Nanobody design against a Planctomycetaceae DUF1508 protein

The surface covered by the nanobody was a patch of strands and adjoining loops on a DUF1508 domain-containing protein from Planctomycetaceae, where glutamates lay beside aliphatic and aromatic side chains. All structures and changes in binding described here were computed, and none was measured.

Target sequence: MAARFQIQQGRNGKYYFHLLANNGEIILASQMYASKASAKKGILSVQTNATDSSRYEALVNKAGEHYFVLKAKNSQVIGTSEGYANSTGMKSGIKSVSRNAPKAITEDIIVKV

Starting nanobody: EVQLVESGGGLVQPGGSLTLSCAASGFTFSTYSMAWYRQAPGKKRELVAFIRPGGSTNYMDSVKGRFTISRDNAKNSVYLQMNSLRAEDTAVYYCAARLFTPALVSWGQGTLVTVSS

Here is the predicted structure of the unmutated complex.
Amino acid sequence: MAARFQIQQGRNGKYYFHLLANNGEIILASQMYASKASAKKGILSVQTNATDSSRYEALVNKAGEHYFVLKAKNSQVIGTSEGYANSTGMKSGIKSVSRNAPKAITEDIIVKV
Amino acid sequence: EVQLVESGGGLVQPGGSLTLSCAASGFTFSTYSMAWYRQAPGKKRELVAFIRPGGSTNYMDSVKGRFTISRDNAKNSVYLQMNSLRAEDTAVYYCAARLFTPALVSWGQGTLVTVSS
Repeated sequence: MAARFQIQQGRNGKYYFHLLANNGEIILASQMYASKASAKKGILSVQTNATDSSRYEALVNKAGEHYFVLKAKNSQVIGTSEGYANSTGMKSGIKSVSRNAPKAITEDIIVKV
Repeated sequence: EVQLVESGGGLVQPGGSLTLSCAASGFTFSTYSMAWYRQAPGKKRELVAFIRPGGSTNYMDSVKGRFTISRDNAKNSVYLQMNSLRAEDTAVYYCAARLFTPALVSWGQGTLVTVSS
């Protein structure tokens, strides 16, 4: 399967996207956007920044889950990973985003939740 | 709307085995990551393991090699096989359905696992 971005619509009517790896697994999720056009700009930002290791920040949430965010040059968070049970899994997720995002094709799929 | 029902908890000896099950309904099961969390008395809830829709898994370090998460999309069920149980594994175990965006986590009621001599 090809790696891809999928734009979706949440219950509040706002847009977001997922990055799917070539195995079909979701590896990054965006913030919420007011418009589809803004979500598409966010996709381009992820593609631009994903290969720069300095744009990733490793974090731990209240449940002890390891996760990462991808940032643009202005430090704006442009993507967030799922929570991992260990840092090794999180680091593998970073590598997956870095490898998949530059080559991913954008799919304009709108799914209301 | 989303319902998660855990089962299979109980009292086991150290070194013993137990299989937890979680029956899911109210959502398209095959598209969700499924997870087991646990919470021991006086401790924070922690992620034990998850399994993605495509079958890839992730485990907390202290359970690797001892616990196996699996899913059966035809039965809308997720399982946690727990082997070589230790006293520190004593906790209420929760099944959860996870989405990235919104970061929606739906929880079951929990099933108690007690590991004691």

Residues were numbered sequentially along each chain, without an antibody scheme. At the start, the binder's CDR2 faced target Glu25 and the loop from Glu82 to Asn86. CDR3 reached the same loop and the strands carrying target Tyr16, Ile26 and Ala29, while the framework met target Glu65. Each step mutated the parent, the best design up to that point.

Step 1 made F100K+T101Y in CDR3. Binder Phe100 had rested against target Ile26, Ile27, Ala29, Ser81 and Glu82, and Thr101 against target Tyr16. Predicted binding was weaker, and the variant could not be placed reliably. A lysine may have been a poor match for that largely nonpolar patch.

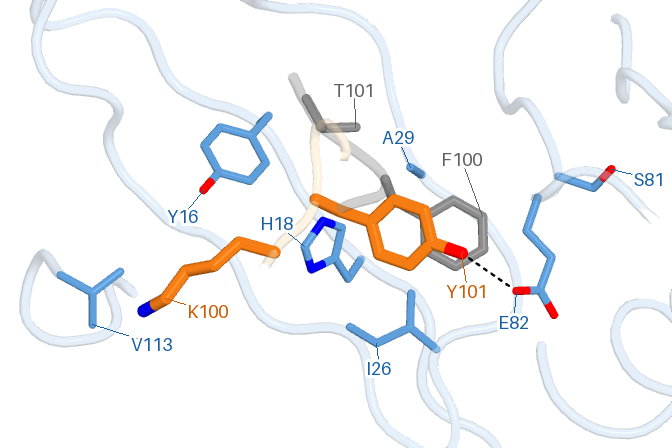
F100K+T101Y near target Tyr16, Ile26, Ala29 and Glu82, with old side chains gray, new ones orange and target residues blue. These views use one predicted model apiece and draw its polar contacts as dashes; some don't hold up in repeat predictions, and the text doesn't count them.

Step 2, S56G+F100P, replaced the same phenylalanine along with CDR2 Ser56, which had hydrogen-bonded to target Glu25. The modelled interface deteriorated sharply, leaving no trustworthy structure. Glycine has no hydroxyl to offer, and proline may have distorted CDR3.

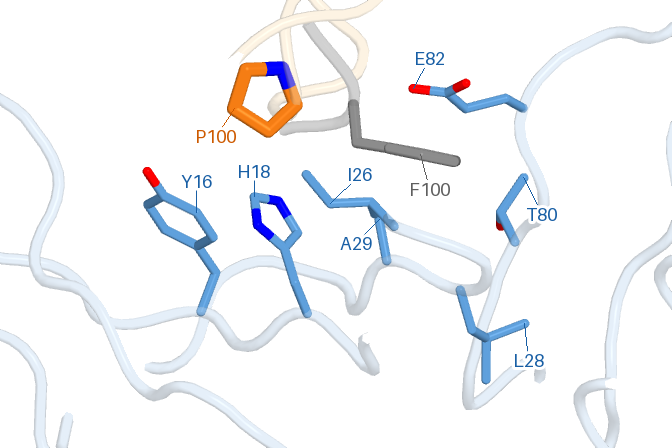
F100P beside target Ile26, Leu28, Ala29 and Glu82.

In step 3, R52G+T101M changed Thr101 and CDR2 Arg52, which had formed salt bridges with target Glu25 and Glu82 and a hydrogen bond to Tyr84. By the model, the variant was less likely to bind, and its placement was uncertain. Removing a positive charge between two glutamates was a plausible cause.

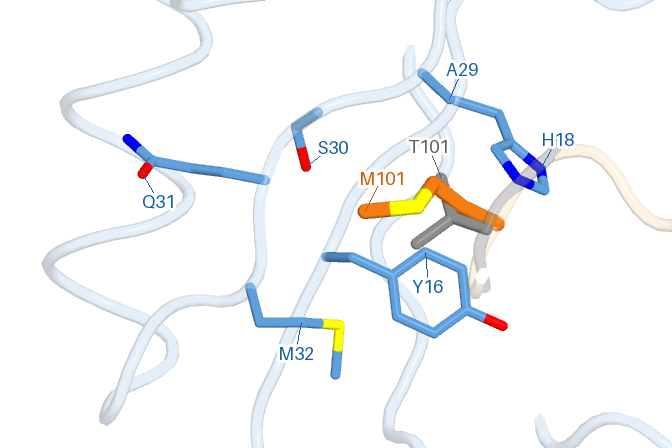
T101M with target Tyr16, His18, Ala29 and Met32.

Step 4 was S56R+R98N. Ser56 had bonded to target Glu25, while CDR3 Arg98 had made a salt bridge with target Glu82 and a hydrogen bond to the Gly83 backbone. Predicted binding was much weaker. No dependable complex emerged, but a short, neutral asparagine could hardly have replaced the charge pair.

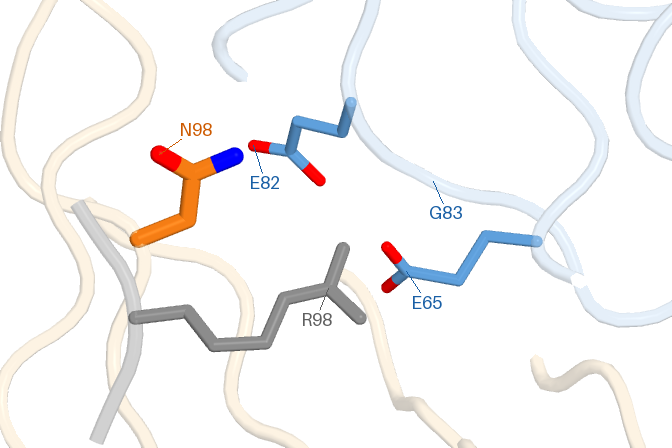
R98N near target Glu65, Glu82 and Gly83.

R98Y+F100S, in step 5, altered both CDR3 residues that had touched target Glu82. The model rated this variant far less likely to bind and gave it no convincing orientation. The loss of charge and of nonpolar bulk may both have mattered.

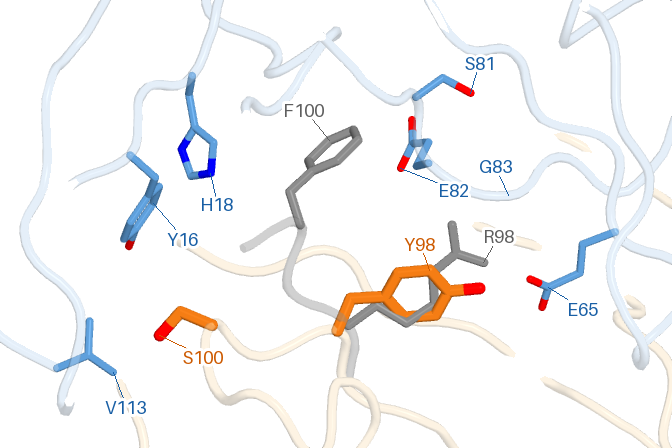
R98Y+F100S laid onto the parent's pose, near target Glu65, Ser81, Glu82 and Gly83.

Step 6 introduced S33H+F50A. CDR1 Ser33 had only grazed target Glu82, whereas CDR2 Phe50 had lain against target Glu82 and Tyr84. The modelled interface deteriorated, and the new contacts could not be read with confidence. Alanine may have left a gap beside the target's tyrosine.

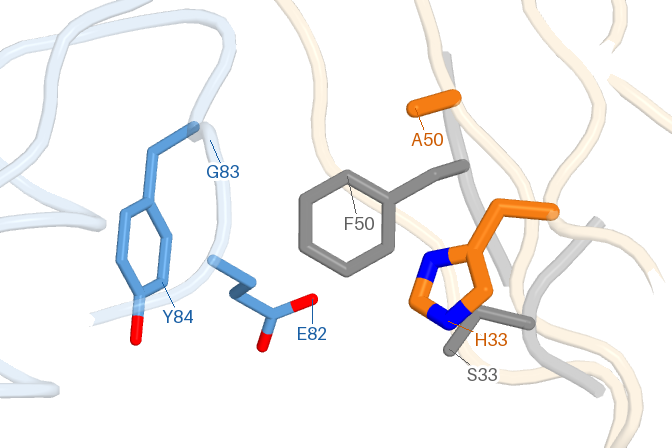
S33H+F50A beside target Glu82, Gly83 and Tyr84.

Step 7, R52M+F100Q, exchanged the arginine between target Glu25 and Glu82 and the ring on the target's Ile26 patch. Predicted binding weakened greatly, with no reliable binding geometry. Putting a nonpolar side chain among acids and a polar one on aliphatic residues probably suited neither site.

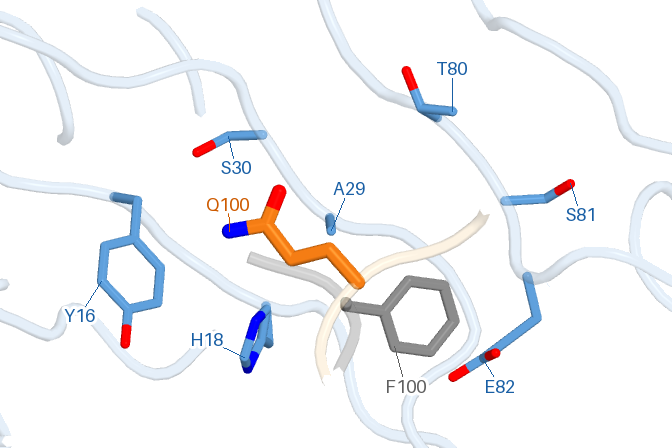
F100Q with target Ala29, Thr80, Ser81 and Glu82.

Step 8 made P53R+S56T in CDR2. Pro53 had lacked any consistent target contact, and Ser56 had hydrogen-bonded to target Glu25. The modelled interface improved greatly, and this variant became the parent. Arg53 bonded to the backbone of target Gly24, while Thr56 held Glu25 through both side chain and backbone. The backbone of binder Gly55 also reached that glutamate, and binder Asn58 and Asp61 gained hydrogen bonds to target Asn86, although framework Tyr37 lost its packing against target Glu65. Replacing proline may have let the loop settle around the carboxylate, with the branched threonine steadying it, but neither mutation was tested alone.

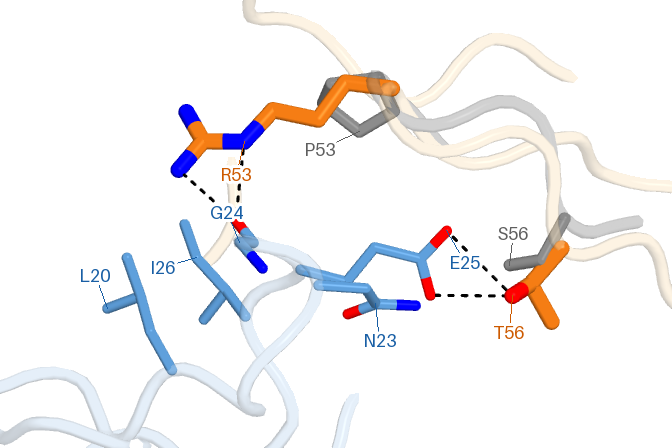
P53R+S56T near target Asn23, Gly24, Glu25 and Ile26.

Step 9 applied R98Y+T101N to the new parent. Arg98 had still paired with target Glu82, and Thr101 had touched target Tyr16 and Ala29, its backbone bonding to Tyr16 and His18. Predicted binding was far weaker, and the complex was poorly defined. As in steps 4 and 5, the missing arginine was a likely contributor.

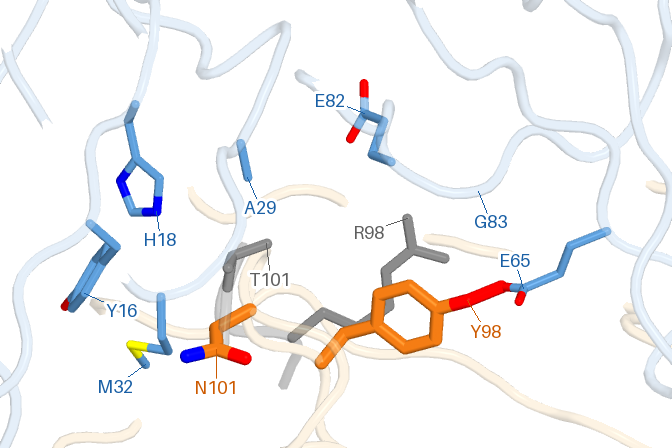
R98Y+T101N with target Tyr16, His18, Glu65 and Glu82.

In step 10, T101F+P102L replaced two CDR3 residues that had leaned on target Tyr16. Predicted binding was about the same, so the parent was kept. Phe101 lay against target Ala29, Thr80 and Ser81, and binder Phe100 also reached Thr80, while Leu102 made no lasting contact. The new packing may simply have offset what was given up at Tyr16.

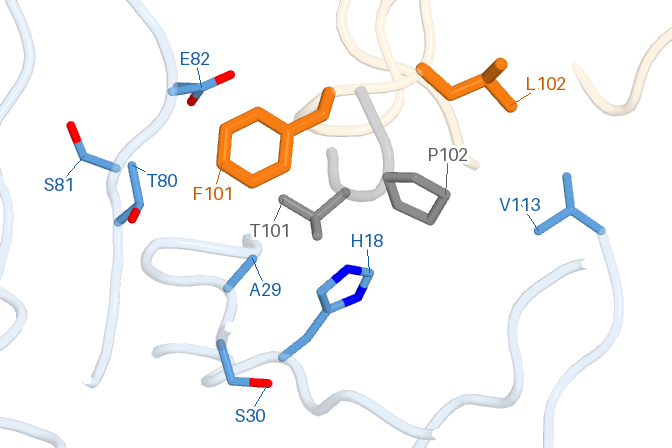
T101F+P102L beside target His18, Ala29, Thr80 and Ser81.

Step 11 was G54A+F100M. The backbone of CDR2 Gly54 had bonded to target Glu25, and Phe100 had covered target Ile26 through Ala29, Ser81 and Glu82. Predicted binding was stronger, and both mutations were carried forward. Ala54 kept the backbone bond and added packing against Glu25, while Met100 retained the ring's partners except Ile27. The binder's Arg53 backbone now bonded to Glu25 too, though Arg52 lost its salt bridge to that residue and Thr101 left target Ala29. A snugger CDR2, a more adaptable nonpolar side chain in CDR3, or both could explain the gain.

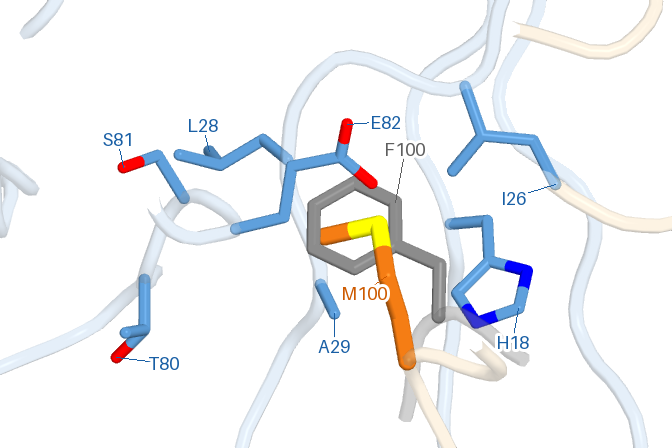
F100M near target Ile26, Leu28, Ala29, Ser81 and Glu82.

Step 12 tried M100F+T101F. Met100 had occupied the target's Ile26 patch, and Thr101 had touched target Tyr16 and hydrogen-bonded to His18. The variant was less likely to bind, by the model. Phe100 regained target Ile27, and Phe101 met Ala29, bonding to His18 through its backbone. These contacts did not readily explain the decline.

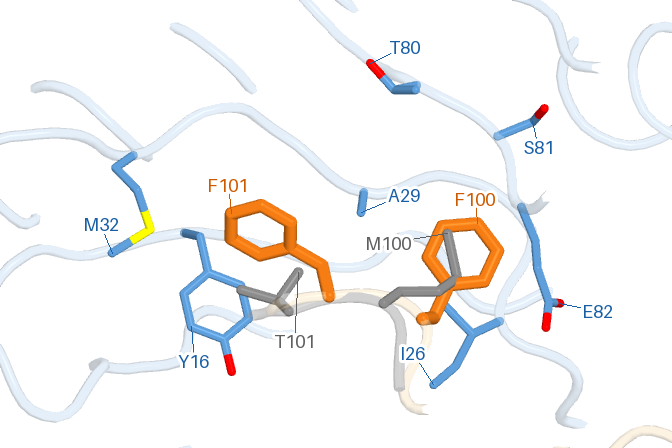
M100F+T101F with target Tyr16, Ile26, Ala29 and Ser81.

Step 13, S33N+M100F, changed that methionine and the serine that had just brushed target Glu82. The modelled interface deteriorated markedly. Asn33 hydrogen-bonded to Glu82, Phe100 again reached target Ile27, and binder Arg52 recovered its salt bridge with target Glu25. However, the backbones of binder residues 53 to 55 all released Glu25, which probably outweighed those additions.

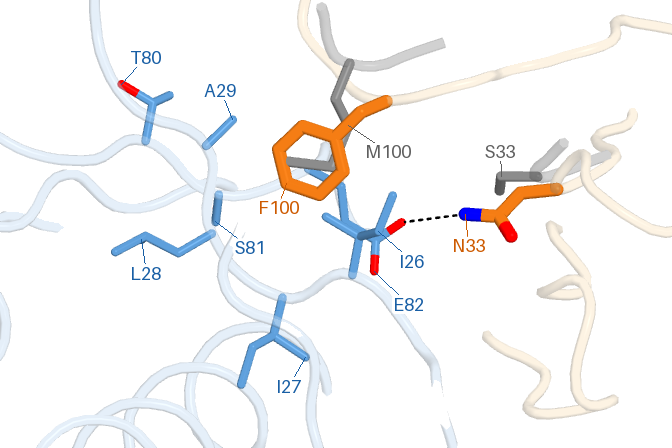
S33N+M100F beside target Ile26, Ile27, Ala29 and Glu82.

Step 14 made N58S+T101L. CDR2 Asn58 had rested on target Tyr84 and bonded to Asn86 and the Ala85 backbone, while Thr101 had contacted target Tyr16 and His18. Predicted binding fell steeply. Ser58 held only Ala85, and Leu101 only Tyr16. Binder Asp61 lost target Asn86, and Arg98 switched its salt bridge from target Glu82 to Glu65, suggesting an unfavorable shift along the target loop.

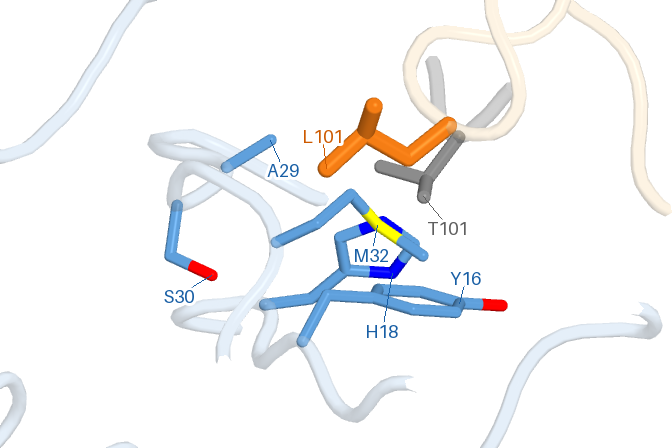
T101L near target Tyr16, His18, Ala29 and Met32.

In step 15, R52G+M100F replaced the methionine on the aliphatic patch and the arginine that had touched target Glu25, Glu82 and Tyr84. The model found binding much less likely. Gly52 scarcely reached Glu25, and Phe100 covered most of the methionine's site. Hydrogen bonds to target Gly24 and His18 also disappeared. Losing the arginine's charge and reach was a likely reason.

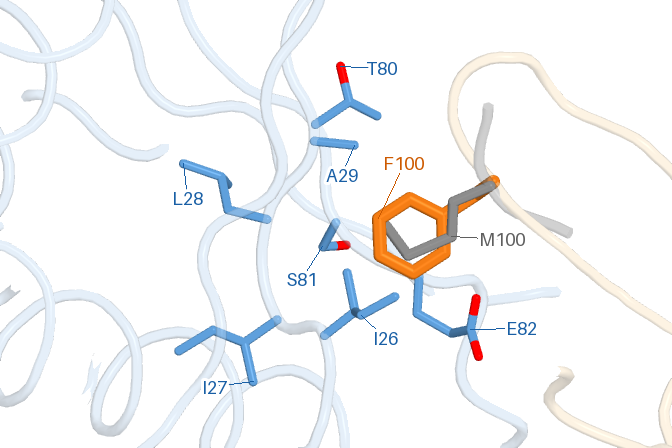
M100F with target Ile26, Leu28, Ala29 and Glu82.

Step 16, R52F+N58Q, altered two CDR2 residues that had shared target Tyr84 and bonded to Glu82 and Asn86, respectively. The modelled interface deteriorated severely, with no credible arrangement of the chains. Phenylalanine cannot form a salt bridge, and glutamine's extra length may have misplaced the amide.

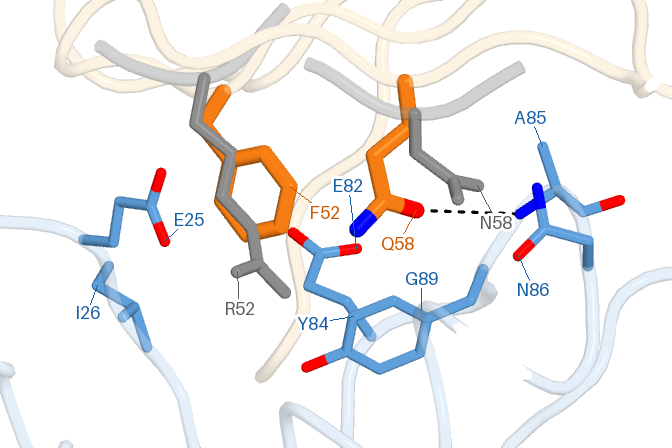
R52F+N58Q beside target Glu25, Glu82, Tyr84 and Asn86.

Step 17 put R52Y+N58S at the same two positions facing the target's Tyr84 loop. Predicted binding was again much weaker, and the binder's position was unresolved. Hydroxyl groups apparently could not stand in for the charge and the amide together.

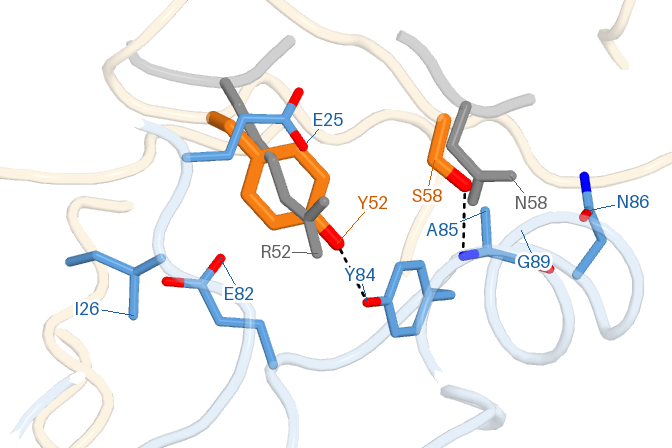
R52Y+N58S near target Glu25, Glu82, Tyr84 and Asn86.

The best design overall came from step 11 and carried P53R+G54A+S56T+F100M. Its predicted binding was far stronger than that of the starting nanobody, and its interface was modelled with confidence.

Final nanobody: EVQLVESGGGLVQPGGSLTLSCAASGFTFSTYSMAWYRQAPGKKRELVAFIRRAGTTNYMDSVKGRFTISRDNAKNSVYLQMNSLRAEDTAVYYCAARLMTPALVSWGQGTLVTVSS

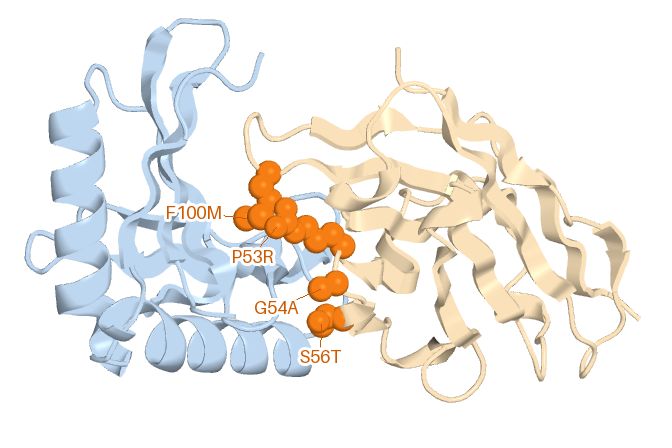
The whole final complex, with the target pale blue, the binder pale orange and the side chains of P53R+G54A+S56T+F100M as orange spheres.

Because mutations always came in pairs, preferences at single positions remained inferences. The predictions favored a CDR2 that surrounded target Glu25 with backbone hydrogen bonds, using Arg53, Ala54, Gly55 and the hydroxyl-bearing Thr56, even though Arg53 lay near the like charge of target Arg4. They also favored arginines at binder positions 52 and 98 to pair with target Glu82, an aromatic residue at 50 against target Tyr84, and asparagine at 58 for target Ala85 and Asn86. Binder position 100 suited a sizeable nonpolar side chain over target Ile26, Leu28 and Ala29, with methionine in the best design, and no variant replacing Thr101 outdid its parent. The changes to avoid, by the model, were removing Arg52 or Arg98, shrinking Phe50, replacing Asn58, placing a polar residue or proline at 100, and loosening the backbone's hold on target Glu25.